# Design review: an antibody Fv against a Bauldia acyl carrier protein

Target, acyl carrier protein from Bauldia: MDTLGRVQKIIAEQLERPSDDVRPETRLENLGDSLDLIEVVYALEVEFKVDVPLNSKAPGESLDTVQDVARIIDRLVAEREAA

Starting Fv: VH: QVQLQESGPGLVKPSETLSLTCTVSGGSVSSSNDNWGWIRQPPGKGLEWIGSINHSGKTHYNPSLKSRVTISVDTSKNQFSLKMNSMTAADTAVYYCARHAPGDGGSTRKALAPPFDYWGQGTLVTVSS VL: QSALTQPPSVSGAPGQRVAISCTGSSANPRRNFFVHWYQQLPRTAPKLLIYGNDKRPSGVPDRFSGSQSGTSASLVITGLQPEDEADYFCQSLDLILVSPVFGTGTKVTVL

Co-folded model of the target and the binder:
């Protein structure tokens, strides 16, 4: 299962949403409020063994959709492996 | 500009239930990006988050208080409310309502750990026999 | 649920610089330490002073600045003025409890 599929699964499980609700294009604001999304962040940190910075993103990154989350996770994993 | 105002009794007897209401003006409790929160401050002491509610009625509670706290929203009155059961002298505090701020509203950044950007003036609740 | 640790008080003369630390209890300095600061003037509600570690809302003078490093954050007031005498609280988020947590508070006294 690729990063996107793993992210989709975690979001669906944490927010108790059907898998069909959590698509790559689904906007995060439609899945939960800020505190709901913090639960998701912690679960992603555990799954991917990364630290997700809440106060920053790389220049040019979007954080609007499930796909955007997966792209950020891919970057963080790549940075961890290059260190 | 968003304004918040607490209302409710200033005196509660031990073991009884506190009931407070926060009236929002210049903004809407129906906003899908905001949480609306309750925070308390014992006299001369620090701040403690009690819980929050969003437009759909979903709540988040401080785990140490969860068993005796209920927060609700009334969108028709643009209000949200706090009930706290089994009050004791340790619950004497100034109670604030506050907006747990929205993200930027655009597509470039969403704040995952927002501040409390607007606060009510607070209301002192004393628990005394 | 852990409070964030702040010094109980700091003081300075008008025009001086004071700094307030805000320290998390996490052993991992890379964790999601993201801090807001509030000013509470005597007998008033807290007011948002700094958000997102280092950003000032409109109307907050630039003599207030914030920073973060590791599990510690700092609020700095330069050009200290008598009206800055207040309590200051940091606030972050405990990711495990999914709970806003406030610092213990710091009283700033202007001598």

Binder residues are marked HC for the heavy chain or LC for the light chain, and unmarked residues belong to the target. Numbering runs sequentially along each chain and follows no antibody scheme. Every structure and binding outcome here comes from computed models of the complex, with nothing measured.

The site combines a largely helical stretch from D33 to E45 with a loop around L54. In the starting model, HC N54 and HC H60 hydrogen-bond to target D33, and HC K58 forms a salt bridge with D36. CDR-L3 covers the hydrophobic side chains of target L35, I38 and Y42. CDR-L1 reaches the acidic E45 and D51 and, together with CDR-H3, lies against L54.

## 1. LC V98N

LC V98N, in CDR-L3, leaves predicted affinity about the same, so the starting design remains the baseline. The valine rests against target L35, I38 and E39. Asparagine gives up I38 but keeps the others, adding hydrogen bonds to E39 and the target L35 backbone. The polar gains may roughly offset the lost hydrophobic contact.

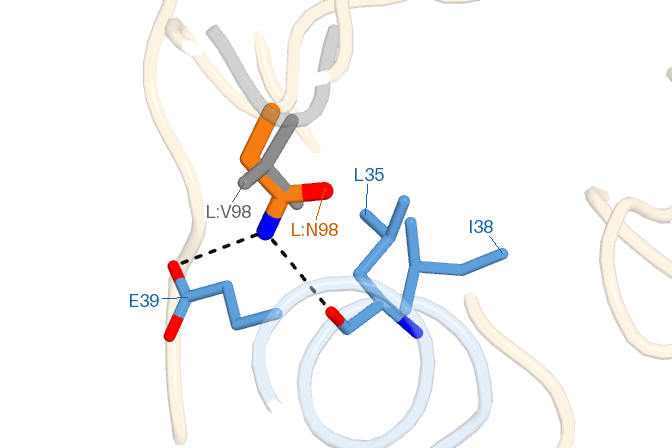
LC V98N, with the old side chain in gray, the new one in orange, and target L35, I38 and E39 in blue. Each close-up shows one of several predicted models, with close polar atoms joined by dashes; only those that persist from model to model count as bonds in the text.

## 2. HC K58F

HC K58F, in CDR-H2, is predicted to impair binding severely, and the lysine stays. In the baseline it lies against target D36 and pairs with its charge. The mutant cannot be placed reliably, so its contacts are unknown, but a likely cost is leaving that carboxylate without its positive partner.

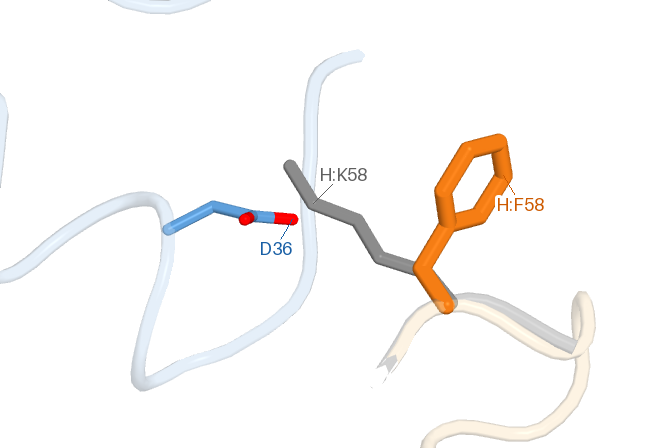
HC K58F beside target D36, with the mutant laid onto the earlier design's pose.

## 3. HC H60Y and HC L112M

With HC H60Y in CDR-H2 and HC L112M in CDR-H3, predicted affinity falls sharply, and neither is kept. The histidine hydrogen-bonds to target D33 and touches target L35 and D36, while the leucine meets L54. No dependable pose emerges for the mutant. Tyrosine may be too large for the histidine's niche, but either replacement could be responsible.

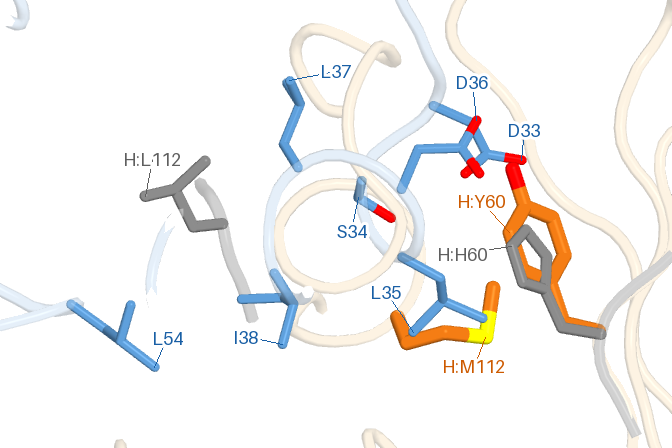
HC H60Y and HC L112M laid onto the earlier pose, with target D33 through I38 and L54.

## 4. HC K110L and LC L95V

Together, HC K110L in CDR-H3 and LC L95V in CDR-L3 are predicted to improve binding, and this mutant becomes the baseline. HC K110 only grazes target E29 and L63, and its replacement has no consistent partner. The shorter LC V95 keeps I38 but lets go of L54.

The Fv also shifts on the target. HC R109 now reaches L54 and L63 and hydrogen-bonds to the P53 backbone, while HC H100 leaves target L35. The gain may come from this reseating, and it cannot be assigned to either replacement alone.

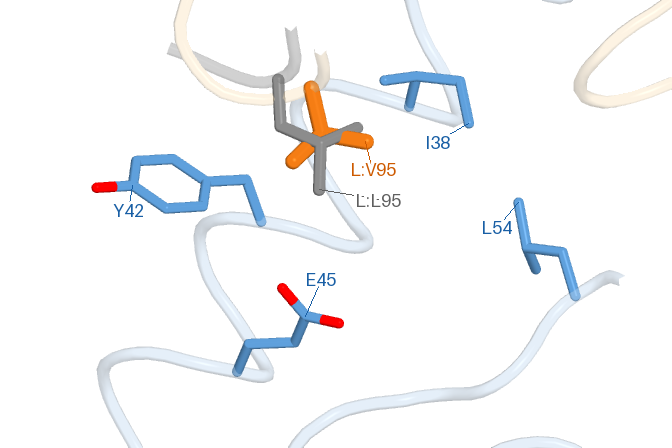
LC L95V with target I38, Y42, E45 and L54.

## 5. LC I96A

LC I96A, in CDR-L3, raises predicted affinity and is carried forward. Isoleucine and alanine both contact target Y42, so the visible gains lie elsewhere. LC N32 meets P53 and makes a main-chain hydrogen bond with L54, and HC L112 reaches L63. Less bulk against Y42 plausibly lets the neighboring loops settle closer.

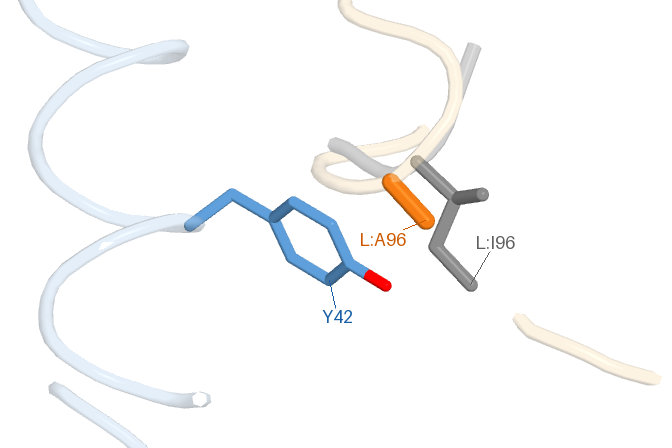
LC I96A beside target Y42.

## 6. LC L93F

LC L93F, also in CDR-L3, makes predicted affinity fall steeply, and the baseline keeps its leucine. That residue sits against target I38. Phenylalanine holds I38 and adds target L35, and LC F33 also gains contact with I38. These additions do not explain the loss, though the ring may fit the space poorly.

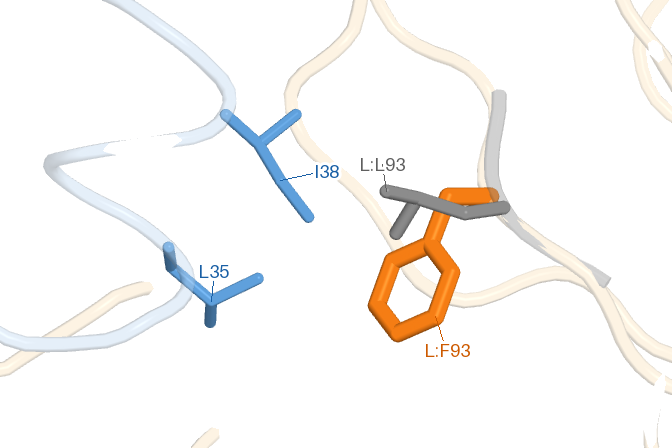
LC L93F with target L35 and I38.

## 7. HC L112P and LC V98T

The pairing of HC L112P with LC V98T is predicted to impair binding greatly and is dropped. HC L112 nestles among target L37, L54 and L63, whereas proline only brushes S34 and I38. Threonine at LC 98 keeps E39 but loses target L35 and I38.

The pose moves, bringing HC H100 to target L35 and HC L110 to V41, but separating HC N35 from D33, HC W49 from target L35, and HC R109 from the E61 backbone. Lost hydrophobic cover at either position, or proline's constraint on CDR-H3, could account for the result.

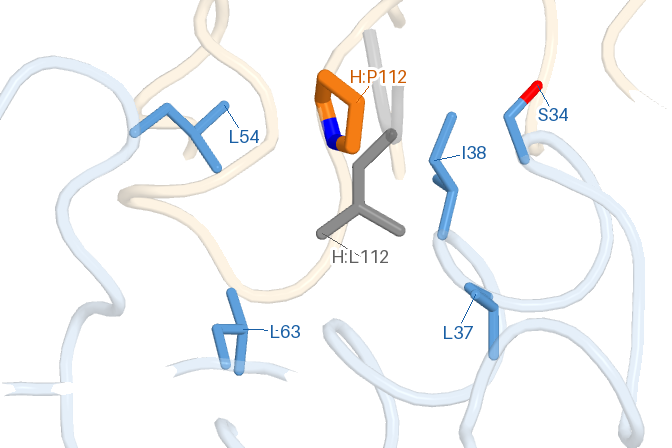
HC L112P with target S34, L37, I38, L54 and L63.

## 8. HC N35L and HC T108K

When HC N35L in CDR-H1 joins HC T108K in CDR-H3, predicted affinity rises, and both enter the baseline. At HC 35, leucine stays against target D33 and trades a hydrogen bond to S34 for hydrophobic contact with target L35. At HC 108, threonine's hydrogen bond to D64 gives way to salt bridges with E29 and D64.

The lysine also comes near the positive R27, and HC L112 loses L63. The new contacts appear to outweigh these costs, although each replacement's share is unknown.

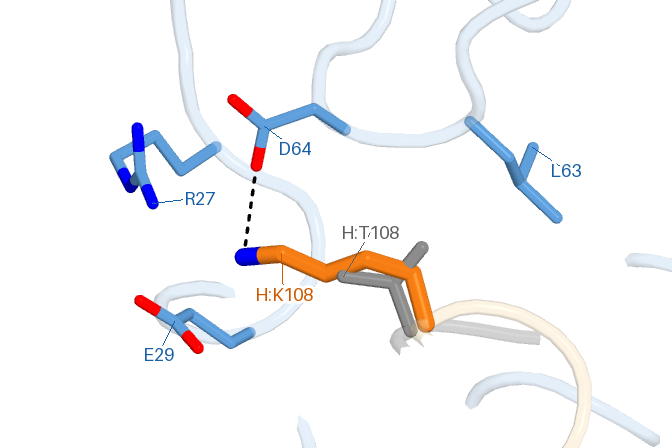
HC T108K with target R27, E29, L63 and D64.

## 9. HC L35F and HC K108T

HC L35F with the reversion HC K108T sends predicted affinity far down, so the baseline stands. The leucine contacts target D33 and L35, and the lysine bridges E29 and D64. The mutant's placement is too uncertain to read contacts from. Threonine cannot supply the charge and phenylalanine may crowd its site, but these possible causes cannot be separated.

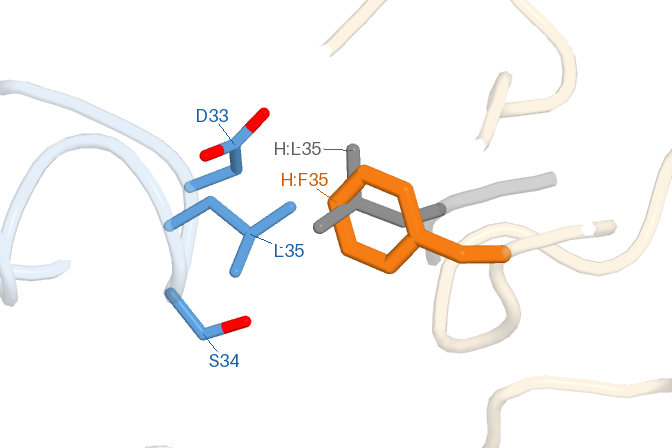
HC L35F with target D33, S34 and L35.

## 10. LC F34I

LC F34I, in CDR-L1, is predicted to impair binding and is not adopted. Both side chains touch target L54 and N55. Further away, HC K108 moves off R27 and loses its salt bridge to D64, and HC R109 loses its hydrogen bond to the P53 backbone. The aromatic ring may help seat the target in a way that suits CDR-H3.

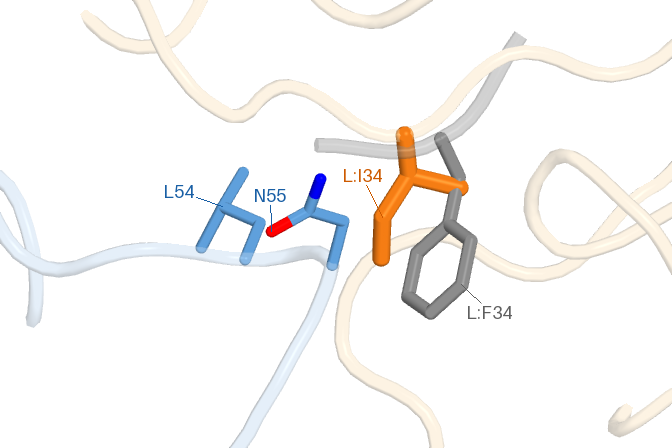
LC F34I beside target L54 and N55.

## 11. LC L93F

LC L93F, repeated on the current baseline, again brings a large fall in predicted affinity and is discarded. As before, the ring adds target L35 to leucine's contact with I38, and this time HC K108 loses its bridge to D64. The same outcome in both backgrounds suggests that the side chain's shape is the problem.

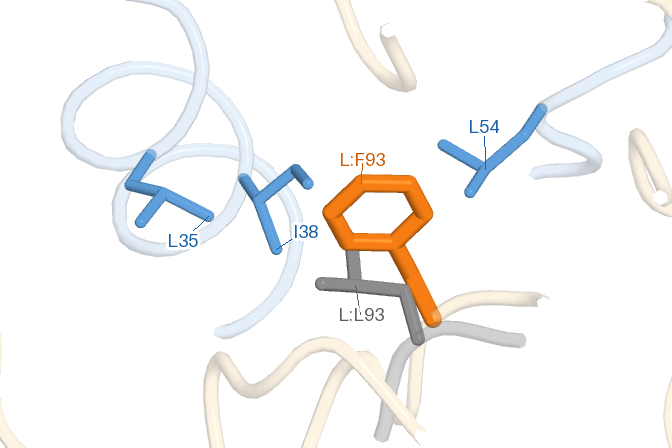
LC L93F with target L35, I38 and L54.

## 12. HC L35S and LC V95K

Combining HC L35S and LC V95K is predicted to impair binding heavily, leaving the baseline unchanged. The lysine keeps valine's contacts with target I38 and Y42, reaches L54, pairs with E45 and hydrogen-bonds to the V52 backbone. The serine, however, loses target L35 and scarcely reaches D33.

HC H60 gains a hydrogen bond to D36 but no longer rests against D33, and HC K108 moves away from R27 and its partner E29. The heavy-chain losses may dominate, though the lysine's added contacts do not prove it harmless.

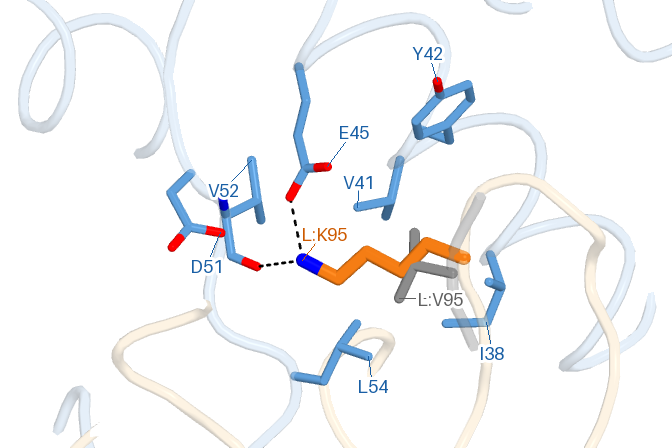
LC V95K with target residues including I38, Y42, E45, V52 and L54.

## 13. LC F33R and LC A96I

With LC F33R in CDR-L1 and the reversion LC A96I, predicted affinity falls a long way, and neither is retained. The phenylalanine lies against target L54, while arginine merely skims P53, L54 and N55. Isoleucine, despite its size, engages Y42 less than alanine does. LC V95 also loses Y42, and HC R109 loses its salt bridge to E61. Both replacements may loosen the fit to hydrophobic surfaces.

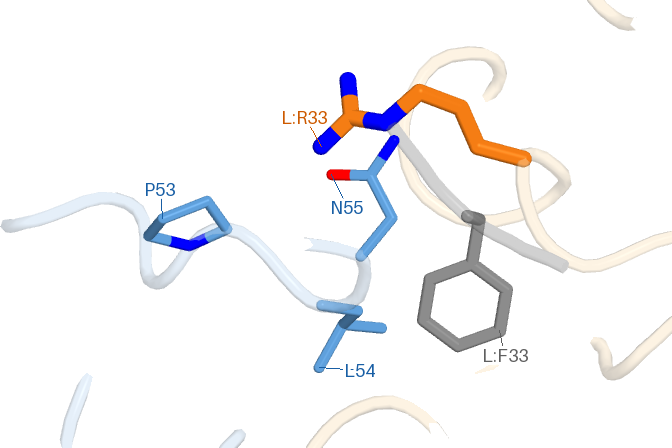
LC F33R near target P53, L54 and N55, with the old binder laid onto the new pose.

## 14. LC F34S and LC L93W

The mutant carrying LC F34S and LC L93W is predicted to bind much more weakly and is set aside. Serine loses phenylalanine's contact with target L54 and hardly meets N55. Tryptophan spans target L35 and I38, where leucine touches only I38.

HC K108 loses its bridges to E29 and D64, although LC R31 gains one to D51 and HC K58 settles against D36. The result agrees with the single replacements at both positions, so each may contribute.

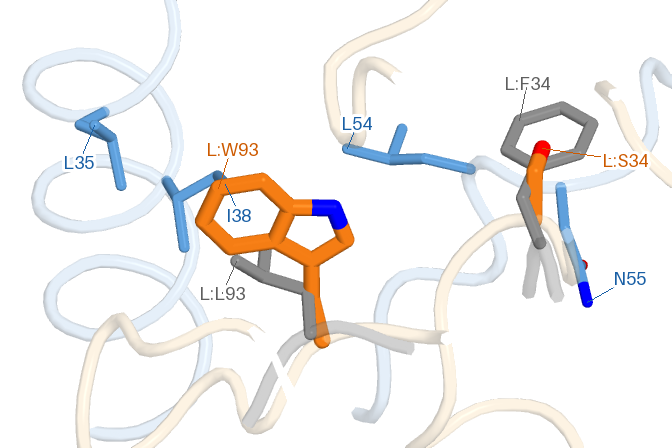
LC L93W and LC F34S with target L35, I38, L54 and N55.

## 15. HC R109L and LC A96L

HC R109L in CDR-H3, alongside LC A96L, is predicted to impair binding severely, and the baseline holds. The arginine hydrogen-bonds to the backbones of target P53 and E61, pairs with E61's charge and lies along L54 and L63. Leucine retains only L63.

LC L96 still touches Y42, as alanine does. HC L112 trades L54 for I38, LC V95 loses I38, and HC W49 loses target L35. Removing the arginine's polar network is a plausible cause, and bulk at LC 96 may add to it.

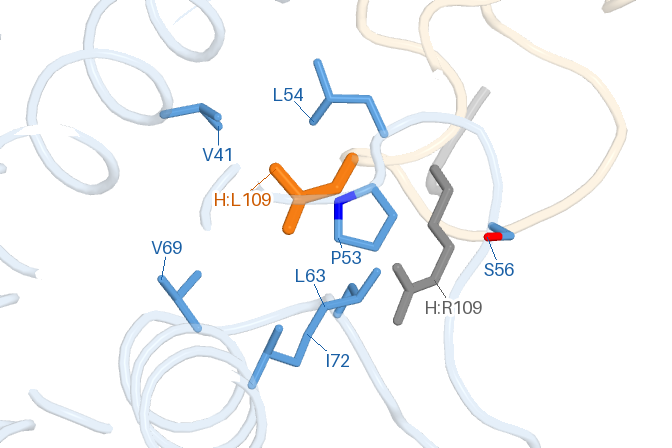
HC R109L with target residues including P53, L54, S56 and L63.

## The resulting design

The best design overall is mutant 8, whose predicted affinity is far above the starting Fv's and whose interface is modelled with confidence. It carries HC N35L, HC T108K, HC K110L, LC L95V and LC I96A.

Its sequence: VH: QVQLQESGPGLVKPSETLSLTCTVSGGSVSSSNDLWGWIRQPPGKGLEWIGSINHSGKTHYNPSLKSRVTISVDTSKNQFSLKMNSMTAADTAVYYCARHAPGDGGSKRLALAPPFDYWGQGTLVTVSS VL: QSALTQPPSVSGAPGQRVAISCTGSSANPRRNFFVHWYQQLPRTAPKLLIYGNDKRPSGVPDRFSGSQSGTSASLVITGLQPEDEADYFCQSLDVALVSPVFGTGTKVTVL

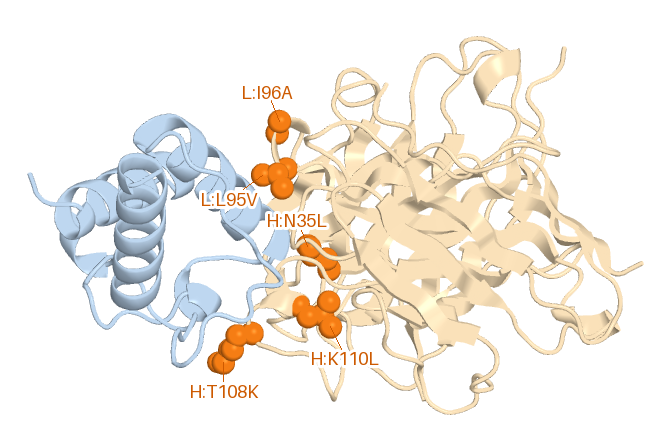
The whole final complex, with the target in pale blue, the binder in pale orange and side chains that differ from the start as orange spheres.

## What this target wants from a binder

The predictions favor a closely fitted hydrophobic center bordered by partners for the target's acids. On that border, HC N54 and HC H60 hydrogen-bond to D33, HC K58 pairs with D36, HC K108 with E29 and D64, and HC R109 with E61 and the nearby backbone. Of these positions, only HC 58 is tested alone, and there lysine is strongly preferred to phenylalanine.

Over target L35, I38 and Y42, the models favor modest aliphatic side chains. Leucine at LC 93 and alanine at LC 96 have direct support, while leucine at HC 35 and valine at LC 95 are supported only by paired replacements. LC 98 accepts either valine or asparagine. Around target L54, the favored arrangement has an aromatic ring at LC 34 and, with less direct support, phenylalanine at LC 33 and leucine at HC 112.

The predictions argue against aromatic bulk at LC 93, larger side chains at LC 96, and removing the positive charges that face the target's acids. Proline at HC 112, arginine at LC 33, and serine or phenylalanine at HC 35 are suspect, though none is tested alone. Extra contacts at one residue are a poor guide here: the favored designs keep CDR-H3 and the light-chain loops seated on the target together.